Mutating an antibody Fv against a transglycosylase SLT domain

The target was a transglycosylase SLT domain-containing protein from the Patescibacteria group.

Target sequence: MSATILVESSGKPRAFNEKSRAAGLMQIRQIALEQVREAYPHERFSNNLFNPDNNIKVGVAYLTYLVEEYEIKNHDALAVSFSSGPIKGKRFSRKPTKNEYVHRIKKMIRLLTN

Starting heavy chain (HC) and light chain (LC), each numbered sequentially: VH: QVQLVQSGAEVKKPGESVKVSCKASGYSFLYYLIHWVRQAPGQGLEWMGWIDPGDGETQYNEKFKGRVTITADKSTSTAYMELSSLRSEDTAVYYCARLLRFTSYWGQGTTVTVSS VL: DIQMTQSPSSLSASVGDRVTITCKASQNIGEYAAWYQQKPGKAPKLLISSFGRLQSGVPSRFSGSGSGTDFTLTISSLQPEDFATYFCQQNNIDYSTFGQGTKVEIK

A model of the two together, with the target as the first chain:
Amino acid sequence: MSATILVESSGKPRAFNEKSRAAGLMQIRQIALEQVREAYPHERFSNNLFNPDNNIKVGVAYLTYLVEEYEIKNHDALAVSFSSGPIKGKRFSRKPTKNEYVHRIKKMIRLLTN
Amino acid sequence: QVQLVQSGAEVKKPGESVKVSCKASGYSFLYYLIHWVRQAPGQGLEWMGWIDPGDGETQYNEKFKGRVTITADKSTSTAYMELSSLRSEDTAVYYCARLLRFTSYWGQGTTVTVSS
Amino acid sequence: DIQMTQSPSSLSASVGDRVTITCKASQNIGEYAAWYQQKPGKAPKLLISSFGRLQSGVPSRFSGSGSGTDFTLTISSLQPEDFATYFCQQNNIDYSTFGQGTKVEIK
């Protein structure tokens, strides 16, 4: 979780990527919010992706969604799914390829744990 | 709200082709598979295949492989299913559907009648 | 390929009856079975999704149970609007398979 926050936003709750339109600590895209609201209708997810608690709630729910809906459990495939969508992440879990985002996550994990 | 709106009923002769459209709205079209499922009169549901609208990848039920072509147009958020070399046993209602494990949404169905 | 075998193919019941419909998968599908209701001339409607989750707006008299290969749809007290055909479904992400259907008719 912490490494994902560092890679996505560098720990900045107000971070926004103009190109992908990813927002906040976990760089949540609107598609992730759409998917978790549909999958978990009894949970409350606000539109404010710059609120730290809500951003993390949506991000954790999205990781859960990827496991439950698509059976994506591989760490690298989850990272691809988070950045590029669950269909691409599922395809990655079958045939791993180079991915800049996955490389950055792995590099950050090494820095944080060693 | 998610909607899938299909083209109207078709009457065809054996050996012809039919192309059914499915216009999606109310959700992010490129991020979900679109499935095609048919139902012959008085029969069950038969899965035909899907398309990933994001990159055009398809998967077909082997029964229909060679006769079915599924496509998508990103600019209009529309999926298409074309079935060629029609036979009388292809008479059915054809559905497009967005099928997930926790939710599903279905078009209204398109009746295709194949008769000589 | 995963086959879904549904029983019975039809049944007659009275309003207020408890109705059960079973579905057997040819392979272990965990908890990833779903149940649909279909009325004549209409598209199928999802009632119970994977993990036995009741869909929004579906009455609590509907419930789904089972895991592995054996799954059951139960209607605890049949109502007039419940006379329909019911299908089980598996969806393993690569393809979907439906049971043959169970027609529930008024006695």
């Amino acid at each position: 979780m912490s490494a994902t926050i560092l890679v996505e936003s560098s720990g900045k709750p107000r971070a926004f990527n103009e190109k992908s339109r990813a927002a906040g600590l976990m760089q949540i895209r609107q598609i992730a919010l759409e998917q978790v609201r549909e999958a978990y209708p009894h949970e409350r997810f606000s539109n404010n992706l710059f609120n730290p608690d809500n951003n993390i709630k949506v991000g954790v729910a999205y990781l859960t969604y990827l496991v439950e809906e698509y059976e994506i459990k591989n760490h690298d495939a989850l990272a691809v799914s988070f950045s590029s969508g669950p269909i691409k992440g599922k395809r990655f879990s079958r045939k791993p390829t180079k991915n800049e985002y996955v490389h950055r996550i792995k590099k950050m994990i090494r820095l944080l744990t060693n | 709200q998610v909607q899938l709106v299909q083209s109207g009923a078709e009457v065809k002769k054996p050996g012809e082709s039919v192309k059914v459209s499915c216009k999606a709205s109310g959700y992010s079209f490129l991020y979900y598979l679109i499935h095609w499922v048919r139902q012959a009169p008085g029969q069950g549901l038969e899965w035909m295949g899907w398309i990933d609208p994001g990159d055009g990848e398809t998967q077909y039920n082997e029964k229909f492989k060679g006769r079915v072509t599924i496509t998508a147009d990103k600019s209009t958020s529309t999926a298409y299913m074309e079935l060629s070399s029609l036979r009388s046993e292809d008479t059915a209602v054809y559905y497009c559907a967005r099928l997930l494990r926790f939710t599903s949404y279905w078009g209204q169905g398109t009746t295709v009648t194949v008769s000589s | 390929d995963i086959q879904m075998t549904q029983s019975p193919s039809s049944l007659s019941a009275s309003v207020g009856d408890r109705v059960t419909i079973t579905c057997k998968a040819s392979q272990n599908i965990g908890e990833y079975a779903a149940w649909y209701q279909q009325k004549p001339g209409k598209a199928p409607k999802l009632l119970i999704s994977s993990f036995g989750r009741l869909q929004s707006g579906v009455p609590s008299r509907f419930s789904g149970s089972g895991s592995g290969t054996d799954f059951t749809l139960t209607i605890s007290s049949l109502q007039p609007e419940d006379f329909a055909t019911y299908f089980c479904q598996q969806n393993n992400i690569d393809y979907s398979t439906f049971g043959q259907g169970t027609k529930v008719e008024i006695k």

The structures and effects described here are a model's predictions, plausible but never checked by experiment.

The first variant, HC Y32V+D55E, was predicted to be a more potent binder than the starting design. In CDR-H1, HC Tyr32 had rested against target Gln35, which the smaller valine only grazed. In CDR-H2, the longer HC Glu55 traded a salt bridge with target Arg91 for one with Lys88, while HC Phe102 gained contact with target Ala39 and Tyr65. Neither mutation could be credited alone, and both were carried forward.

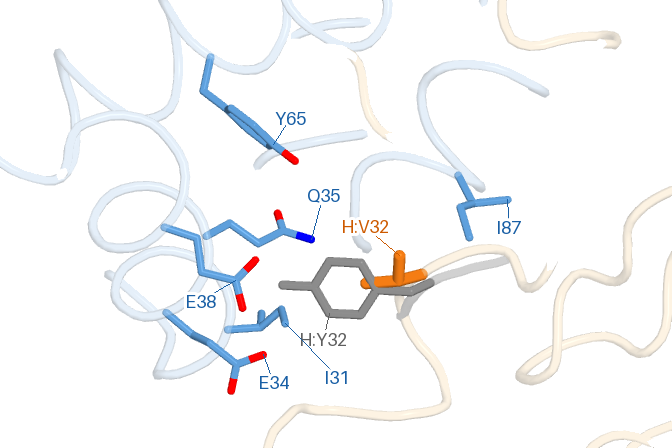
HC Y32V near target Ile31, Gln35 and Ile87, with the old side chain gray, the new one orange and target residues blue. Throughout, dashed lines are the polar contacts of just the one model drawn; a bond that most other predictions lack is treated as absent in the text.

HC R98S+R101N was expected to leave the Fv binding far less tightly than the best design so far, and no reliable complex emerged. These CDR-H3 arginines had formed salt bridges, HC Arg98 with target Glu38 and HC Arg101 with target Glu71. Short, neutral side chains presumably could not satisfy so acidic a surface.

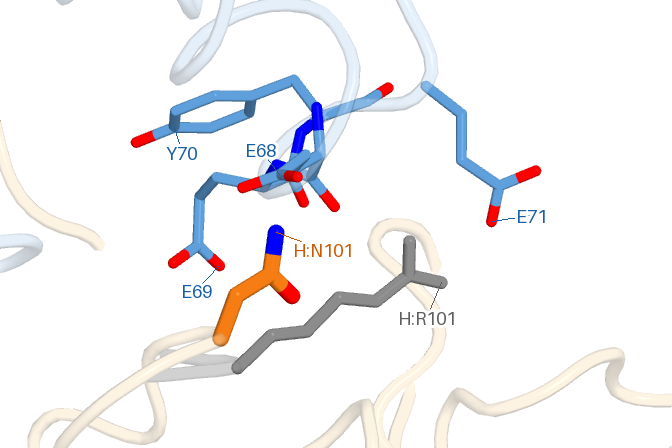
HC R101N beside target Glu68, Glu69 and Glu71, overlaid on the earlier design's pose.

For HC R98H with LC F51Y+I93R, the computed effect on binding was strongly unfavorable, and the Fv could not be placed with confidence. Histidine, short and mostly uncharged, was a doubtful substitute in the bridge to target Glu38. However, the variant also altered LC Phe51, which lay against target Glu68, and LC Ile93, against target Tyr70 and Glu71, so the cause remained open.

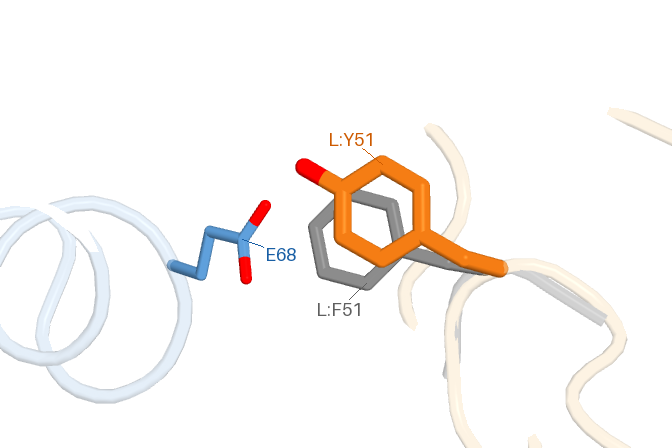
LC F51Y beside target Glu68, overlaid on the earlier design's pose.

HC L33W+R98M+T103I rendered the Fv much less potent in the prediction, again without a dependable binding mode. Methionine kept much of the length of HC Arg98 but none of its charge. Tryptophan may have crowded the hydrophobic contact between HC Leu33 and target Ile87, and isoleucine replaced the polar HC Thr103 at the edge of target Glu38.

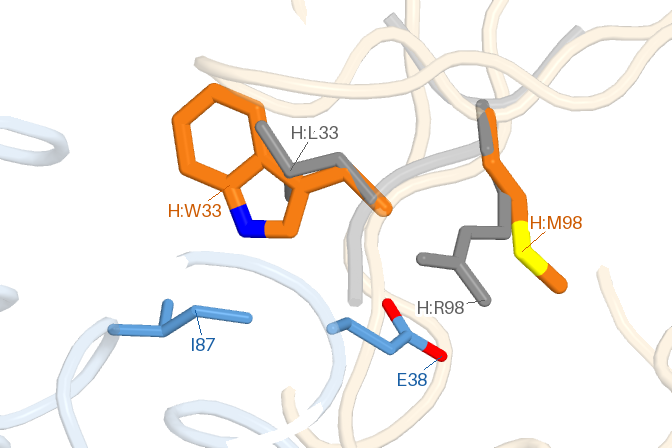
HC L33W+R98M near target Ile87 and Glu38, overlaid on the earlier design's pose.

HC D52Y+L100N with LC D94W left the predicted binding weaker. HC Tyr52 still touched target Ile87, and HC Asn100 still touched target Glu69, but the salt bridges from HC Asp52 to target Arg91 and from LC Asp94 to target Arg94 were gone, as was the HC Glu55 bridge to target Lys88. LC Trp94 lay against target Lys90 and Arg94, yet aromatic contact seemed a poor exchange for charge pairing on this basic helix.

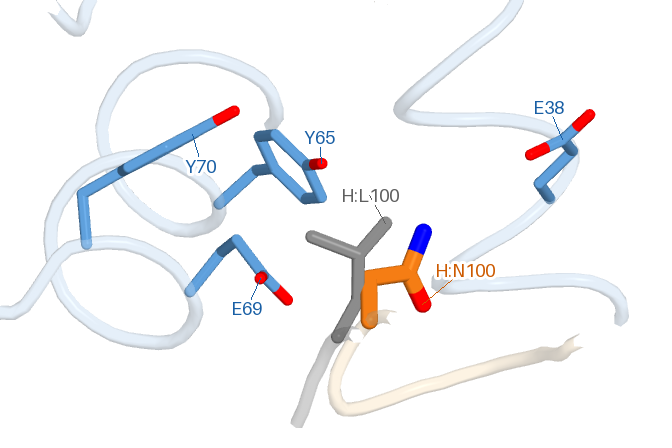
HC L100N among target Glu38, Tyr65, Glu69 and Tyr70.

The prediction for HC S28G alone was strongly unfavorable. HC Ser28 in CDR-H1 had hydrogen-bonded to target Glu34 through both backbone and side chain, whereas glycine only brushed it. Farther away, HC Arg101 lost a hydrogen bond to the backbone of target Glu68, and HC Phe102 lost target Tyr65. Removing the hydroxyl and loosening the loop may have released an anchor for the wider interface.

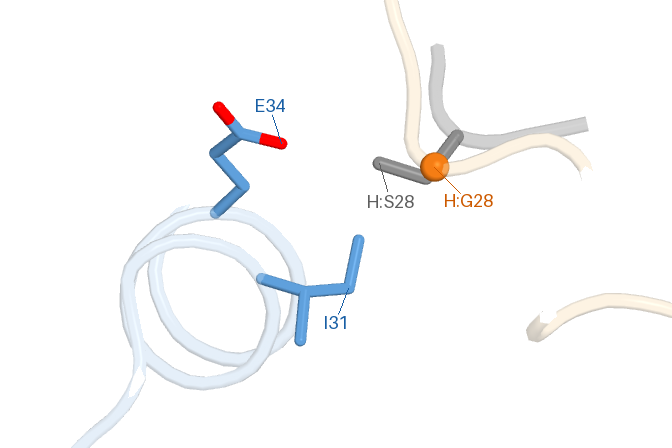
HC S28G near target Ile31 and Glu34.

HC S28I+E57D with LC Y32L was predicted to make the Fv far less potent, and its position on the target became uncertain. Isoleucine, like glycine, offered no hydroxyl to target Glu34. The variant also shortened HC Glu57, a partner of target Arg91, and removed the LC Tyr32 ring from beside target Glu71, so serine's loss was only one possible cause.

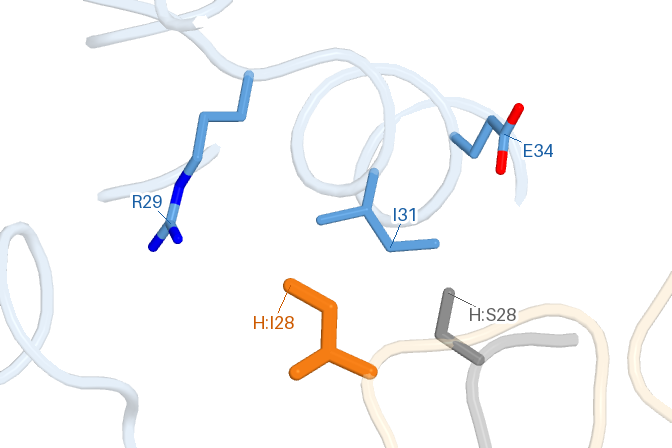
HC S28I near target Arg29, Ile31 and Glu34.

HC D52N with LC Y32H was predicted to leave the Fv binding less tightly. Asparagine preserved the contact with target Ile87 but lost the salt bridge to Arg91, which suggested that shape alone was insufficient at HC position 52. LC His32 formed a hydrogen bond to target Glu71, but HC Arg101 lost its bond to the backbone of target Glu68, and HC Phe102 no longer met target Ala39.

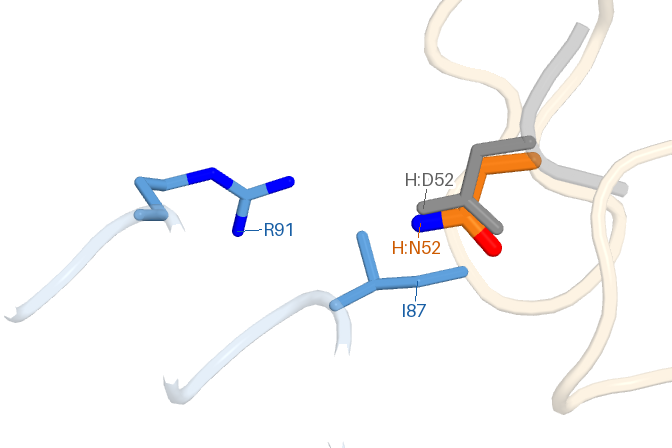
HC D52N beside target Ile87 and Arg91.

For HC F102L, the computed effect was favorable, and this became the best design so far. The CDR-H3 phenylalanine had touched target Ala39, Tyr65, Glu68 and Glu69. Leucine lay against target Tyr40 and Tyr65, and its backbone hydrogen-bonded to Glu69. LC Tyr32 gained a hydrogen bond to target Glu71, although HC Arg101 lost the one to target Glu68. A smaller hydrophobic side chain may have let the loop seat more comfortably.

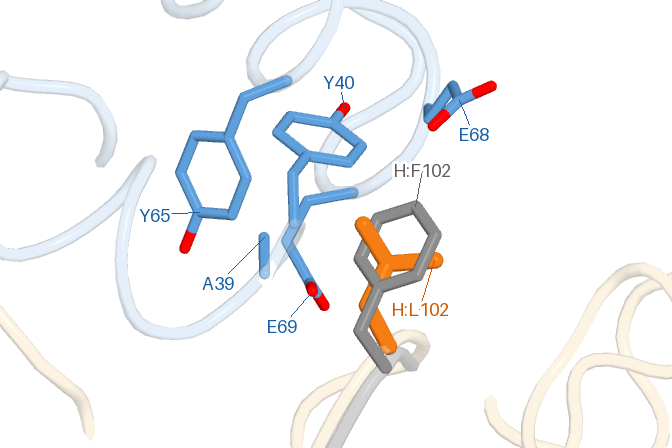
HC F102L among target Ala39, Tyr40, Tyr65, Glu68 and Glu69.

HC V32Y+E55D+E57D rendered the modelled Fv less potent than the HC Leu102 design. The restored HC Tyr32 touched target Ile31 and hydrogen-bonded to Gln35. Both shortened acids bridged to target Arg91, but the link from HC position 55 to target Lys88 disappeared. Leaving that lysine unpaired may have outweighed the tyrosine's added contacts.

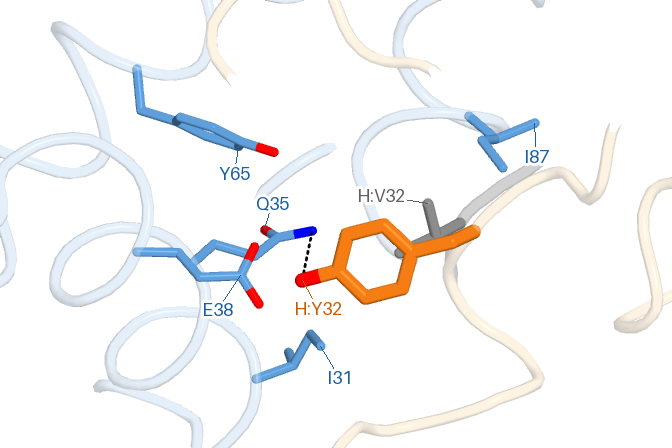
HC V32Y near target Ile31, Gln35 and Glu38.

HC R101A with LC Y32G+R53Q greatly weakened the computed binding, and no convincing complex was found. HC Arg101 and LC Tyr32 had both held target Glu71, while LC Arg53 in CDR-L2 had bridged to target Glu68. Together the mutations stripped positive charge and hydrogen-bond donors from this acidic patch, though their separate costs were unknown.

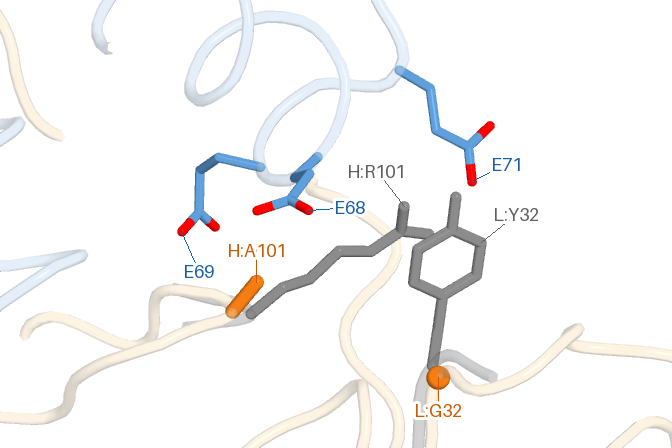
HC R101A and LC Y32G near target Glu68, Glu69 and Glu71, overlaid on the earlier design's pose.

The predicted effect of HC Y31W was about neutral, and it was not kept. Tryptophan retained the tyrosine's contact with target Ile31 and extended to target Ser84, Gly85 and Pro86. There was evidently room for a larger ring in this part of CDR-H1, but covering more surface brought no clear benefit.

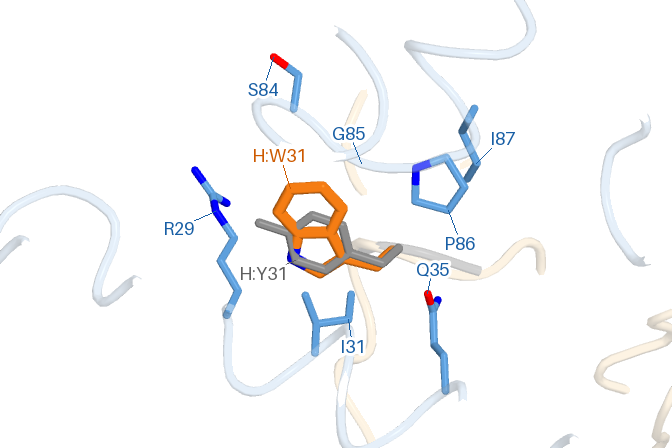
HC Y31W near target Ile31, Ser84, Gly85 and Pro86.

HC D52W with LC Y32E was expected to leave the Fv far less potent, with no trustworthy placement on the target. Tryptophan put bulk where HC Asp52 had paired with target Arg91. Glutamate put a negative charge where LC Tyr32 had hydrogen-bonded to target Glu71, inviting repulsion. Either could have disrupted the complex.

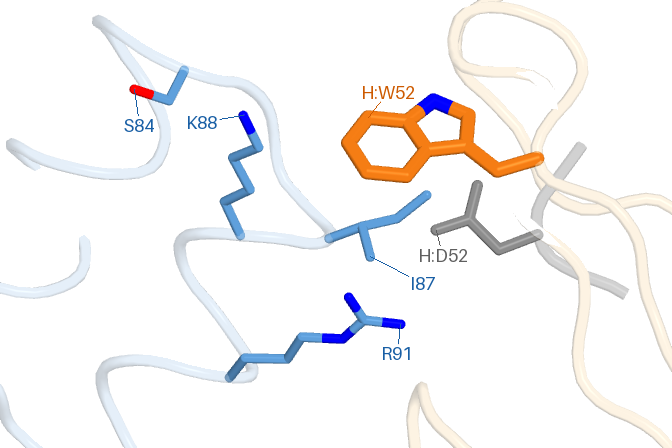
HC D52W near target Ile87, Lys88 and Arg91.

HC Y31L left the modelled Fv binding less tightly. Leucine still reached target Ile31, but nearby HC Ser28 lost its backbone hydrogen bond to target Glu34. Since tryptophan had been tolerated, an aromatic ring at HC position 31 may have helped hold CDR-H1 in register.

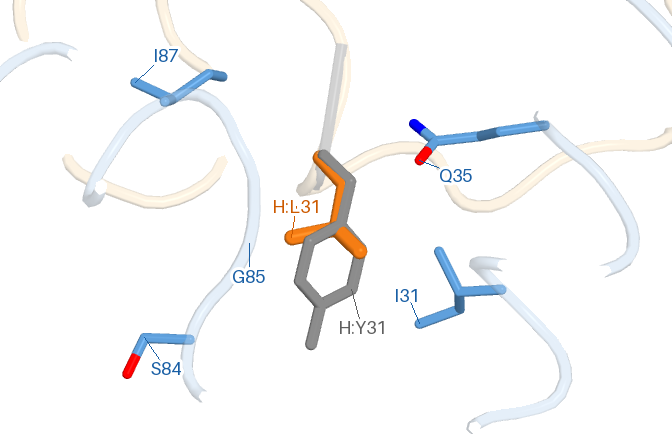
HC Y31L near target Ile31, Gln35 and Gly85.

For HC E55K+R98Y, the prediction was strongly unfavorable and gave no credible binding mode. Lysine placed a positive charge where HC Glu55 had met target Lys88 and Arg91, while tyrosine gave up the HC Arg98 bridge to target Glu38. The variant thus worked against charge pairing on both the basic and acidic surfaces.

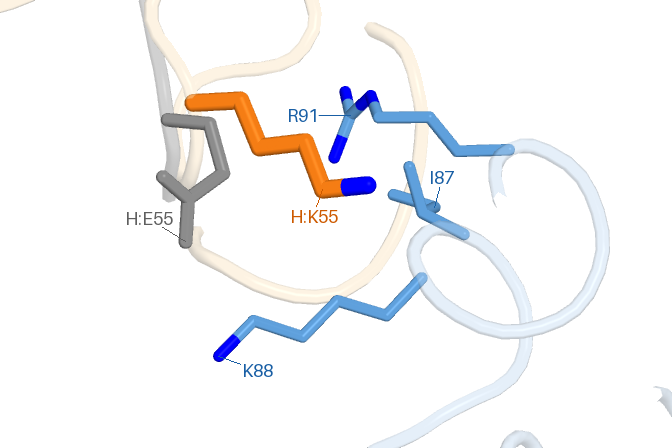
HC E55K beside target Lys88 and Arg91, overlaid on the earlier design's pose.

HC Y27F+V32Y+G54D made the Fv more potent in the model and became the best design so far. HC Gly54 had made no lasting contact, whereas aspartate joined HC Glu55 in bridging to target Lys88. HC Tyr32 again rested against target Gln35, and HC Phe27, like the tyrosine it replaced, only skimmed target Glu34. HC Thr103 and Tyr105 gained contact with target Glu38, while HC Asp52 lost target Ile87 and HC Leu102 lost target Tyr40. The added salt bridge was an attractive explanation, but no variant isolated it.

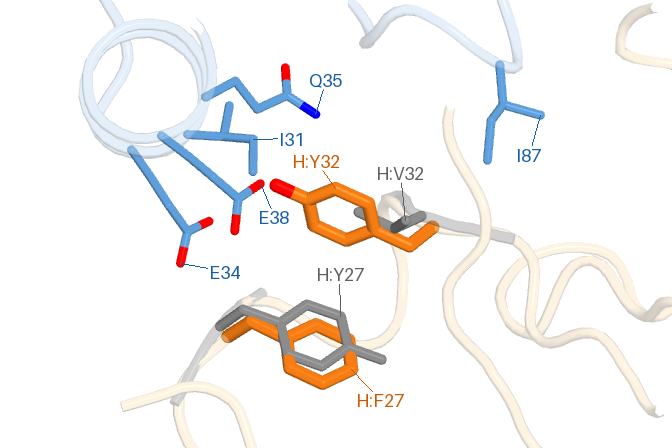
HC V32Y and Y27F near target Ile31, Glu34, Gln35 and Glu38.

HC L33F+L100D+L102N was expected to leave binding far weaker, and the complex could no longer be modelled reliably. Aspartate placed a negative charge where HC Leu100 had lain against target Glu69. Asparagine removed the hydrophobic side chain that HC Leu102 had offered target Tyr65, and phenylalanine added bulk beside target Ile87. Repulsion and poorer packing may both have contributed.

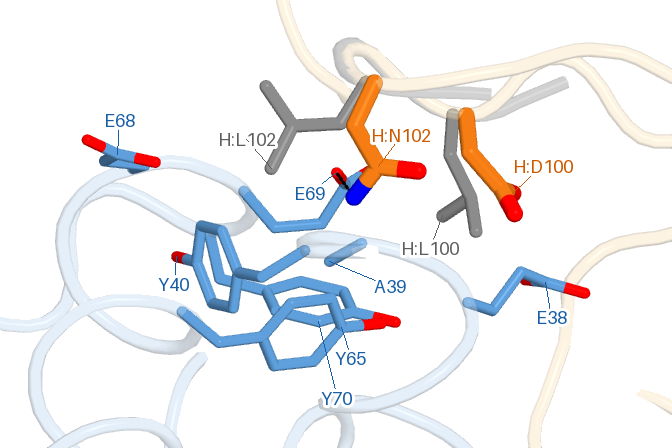
HC L100D+L102N near target Glu38, Tyr65 and Glu69.

The best design overall carried HC Y27F+G54D+D55E+F102L, with HC position 32 back to tyrosine and the LC unchanged. It was predicted to bind far better than the starting design, although its modelled interface was only moderately confident.

Final sequences: VH: QVQLVQSGAEVKKPGESVKVSCKASGFSFLYYLIHWVRQAPGQGLEWMGWIDPDEGETQYNEKFKGRVTITADKSTSTAYMELSSLRSEDTAVYYCARLLRLTSYWGQGTTVTVSS VL: DIQMTQSPSSLSASVGDRVTITCKASQNIGEYAAWYQQKPGKAPKLLISSFGRLQSGVPSRFSGSGSGTDFTLTISSLQPEDFATYFCQQNNIDYSTFGQGTKVEIK

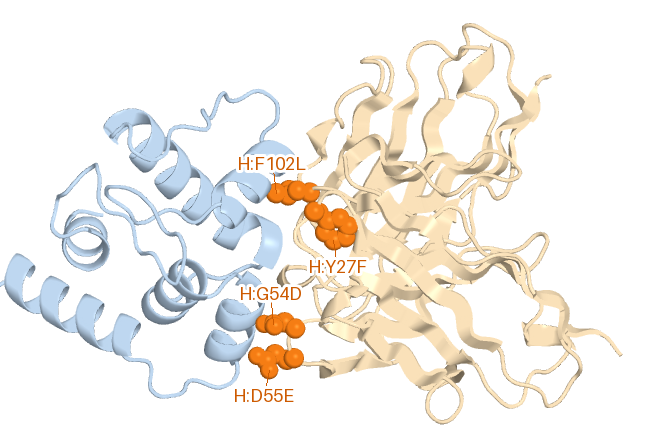
The final complex, with the target pale blue, the Fv pale orange and side chains that differ from the start as orange spheres.

The predictions favored a binder that matched the target's separate charged surfaces. The basic helix called for acids: HC Asp54 and Glu55 for target Lys88, HC Asp52 and Glu57 for target Arg91, and LC Asp94 for target Arg94. The acidic surface called for arginines: HC Arg98 for target Glu38, HC Arg101 for target Glu71, and LC Arg53 for target Glu68. Every variant that replaced one of these arginines, or HC Asp52, fared worse, though always alongside other mutations.

Single mutations gave the firmest guidance, favoring serine over glycine at HC 28 against target Glu34, an aromatic ring over leucine at HC 31 against target Ile31, and leucine over phenylalanine at HC 102 against target Tyr65. Less directly, the predictions supported keeping HC Leu33 against target Ile87, HC Leu100 against target Glu69, and LC Tyr32 beside target Glu71. They argued against placing like charges face to face, exchanging salt bridges for bulk, and giving up the hydrogen bonds to target Glu34.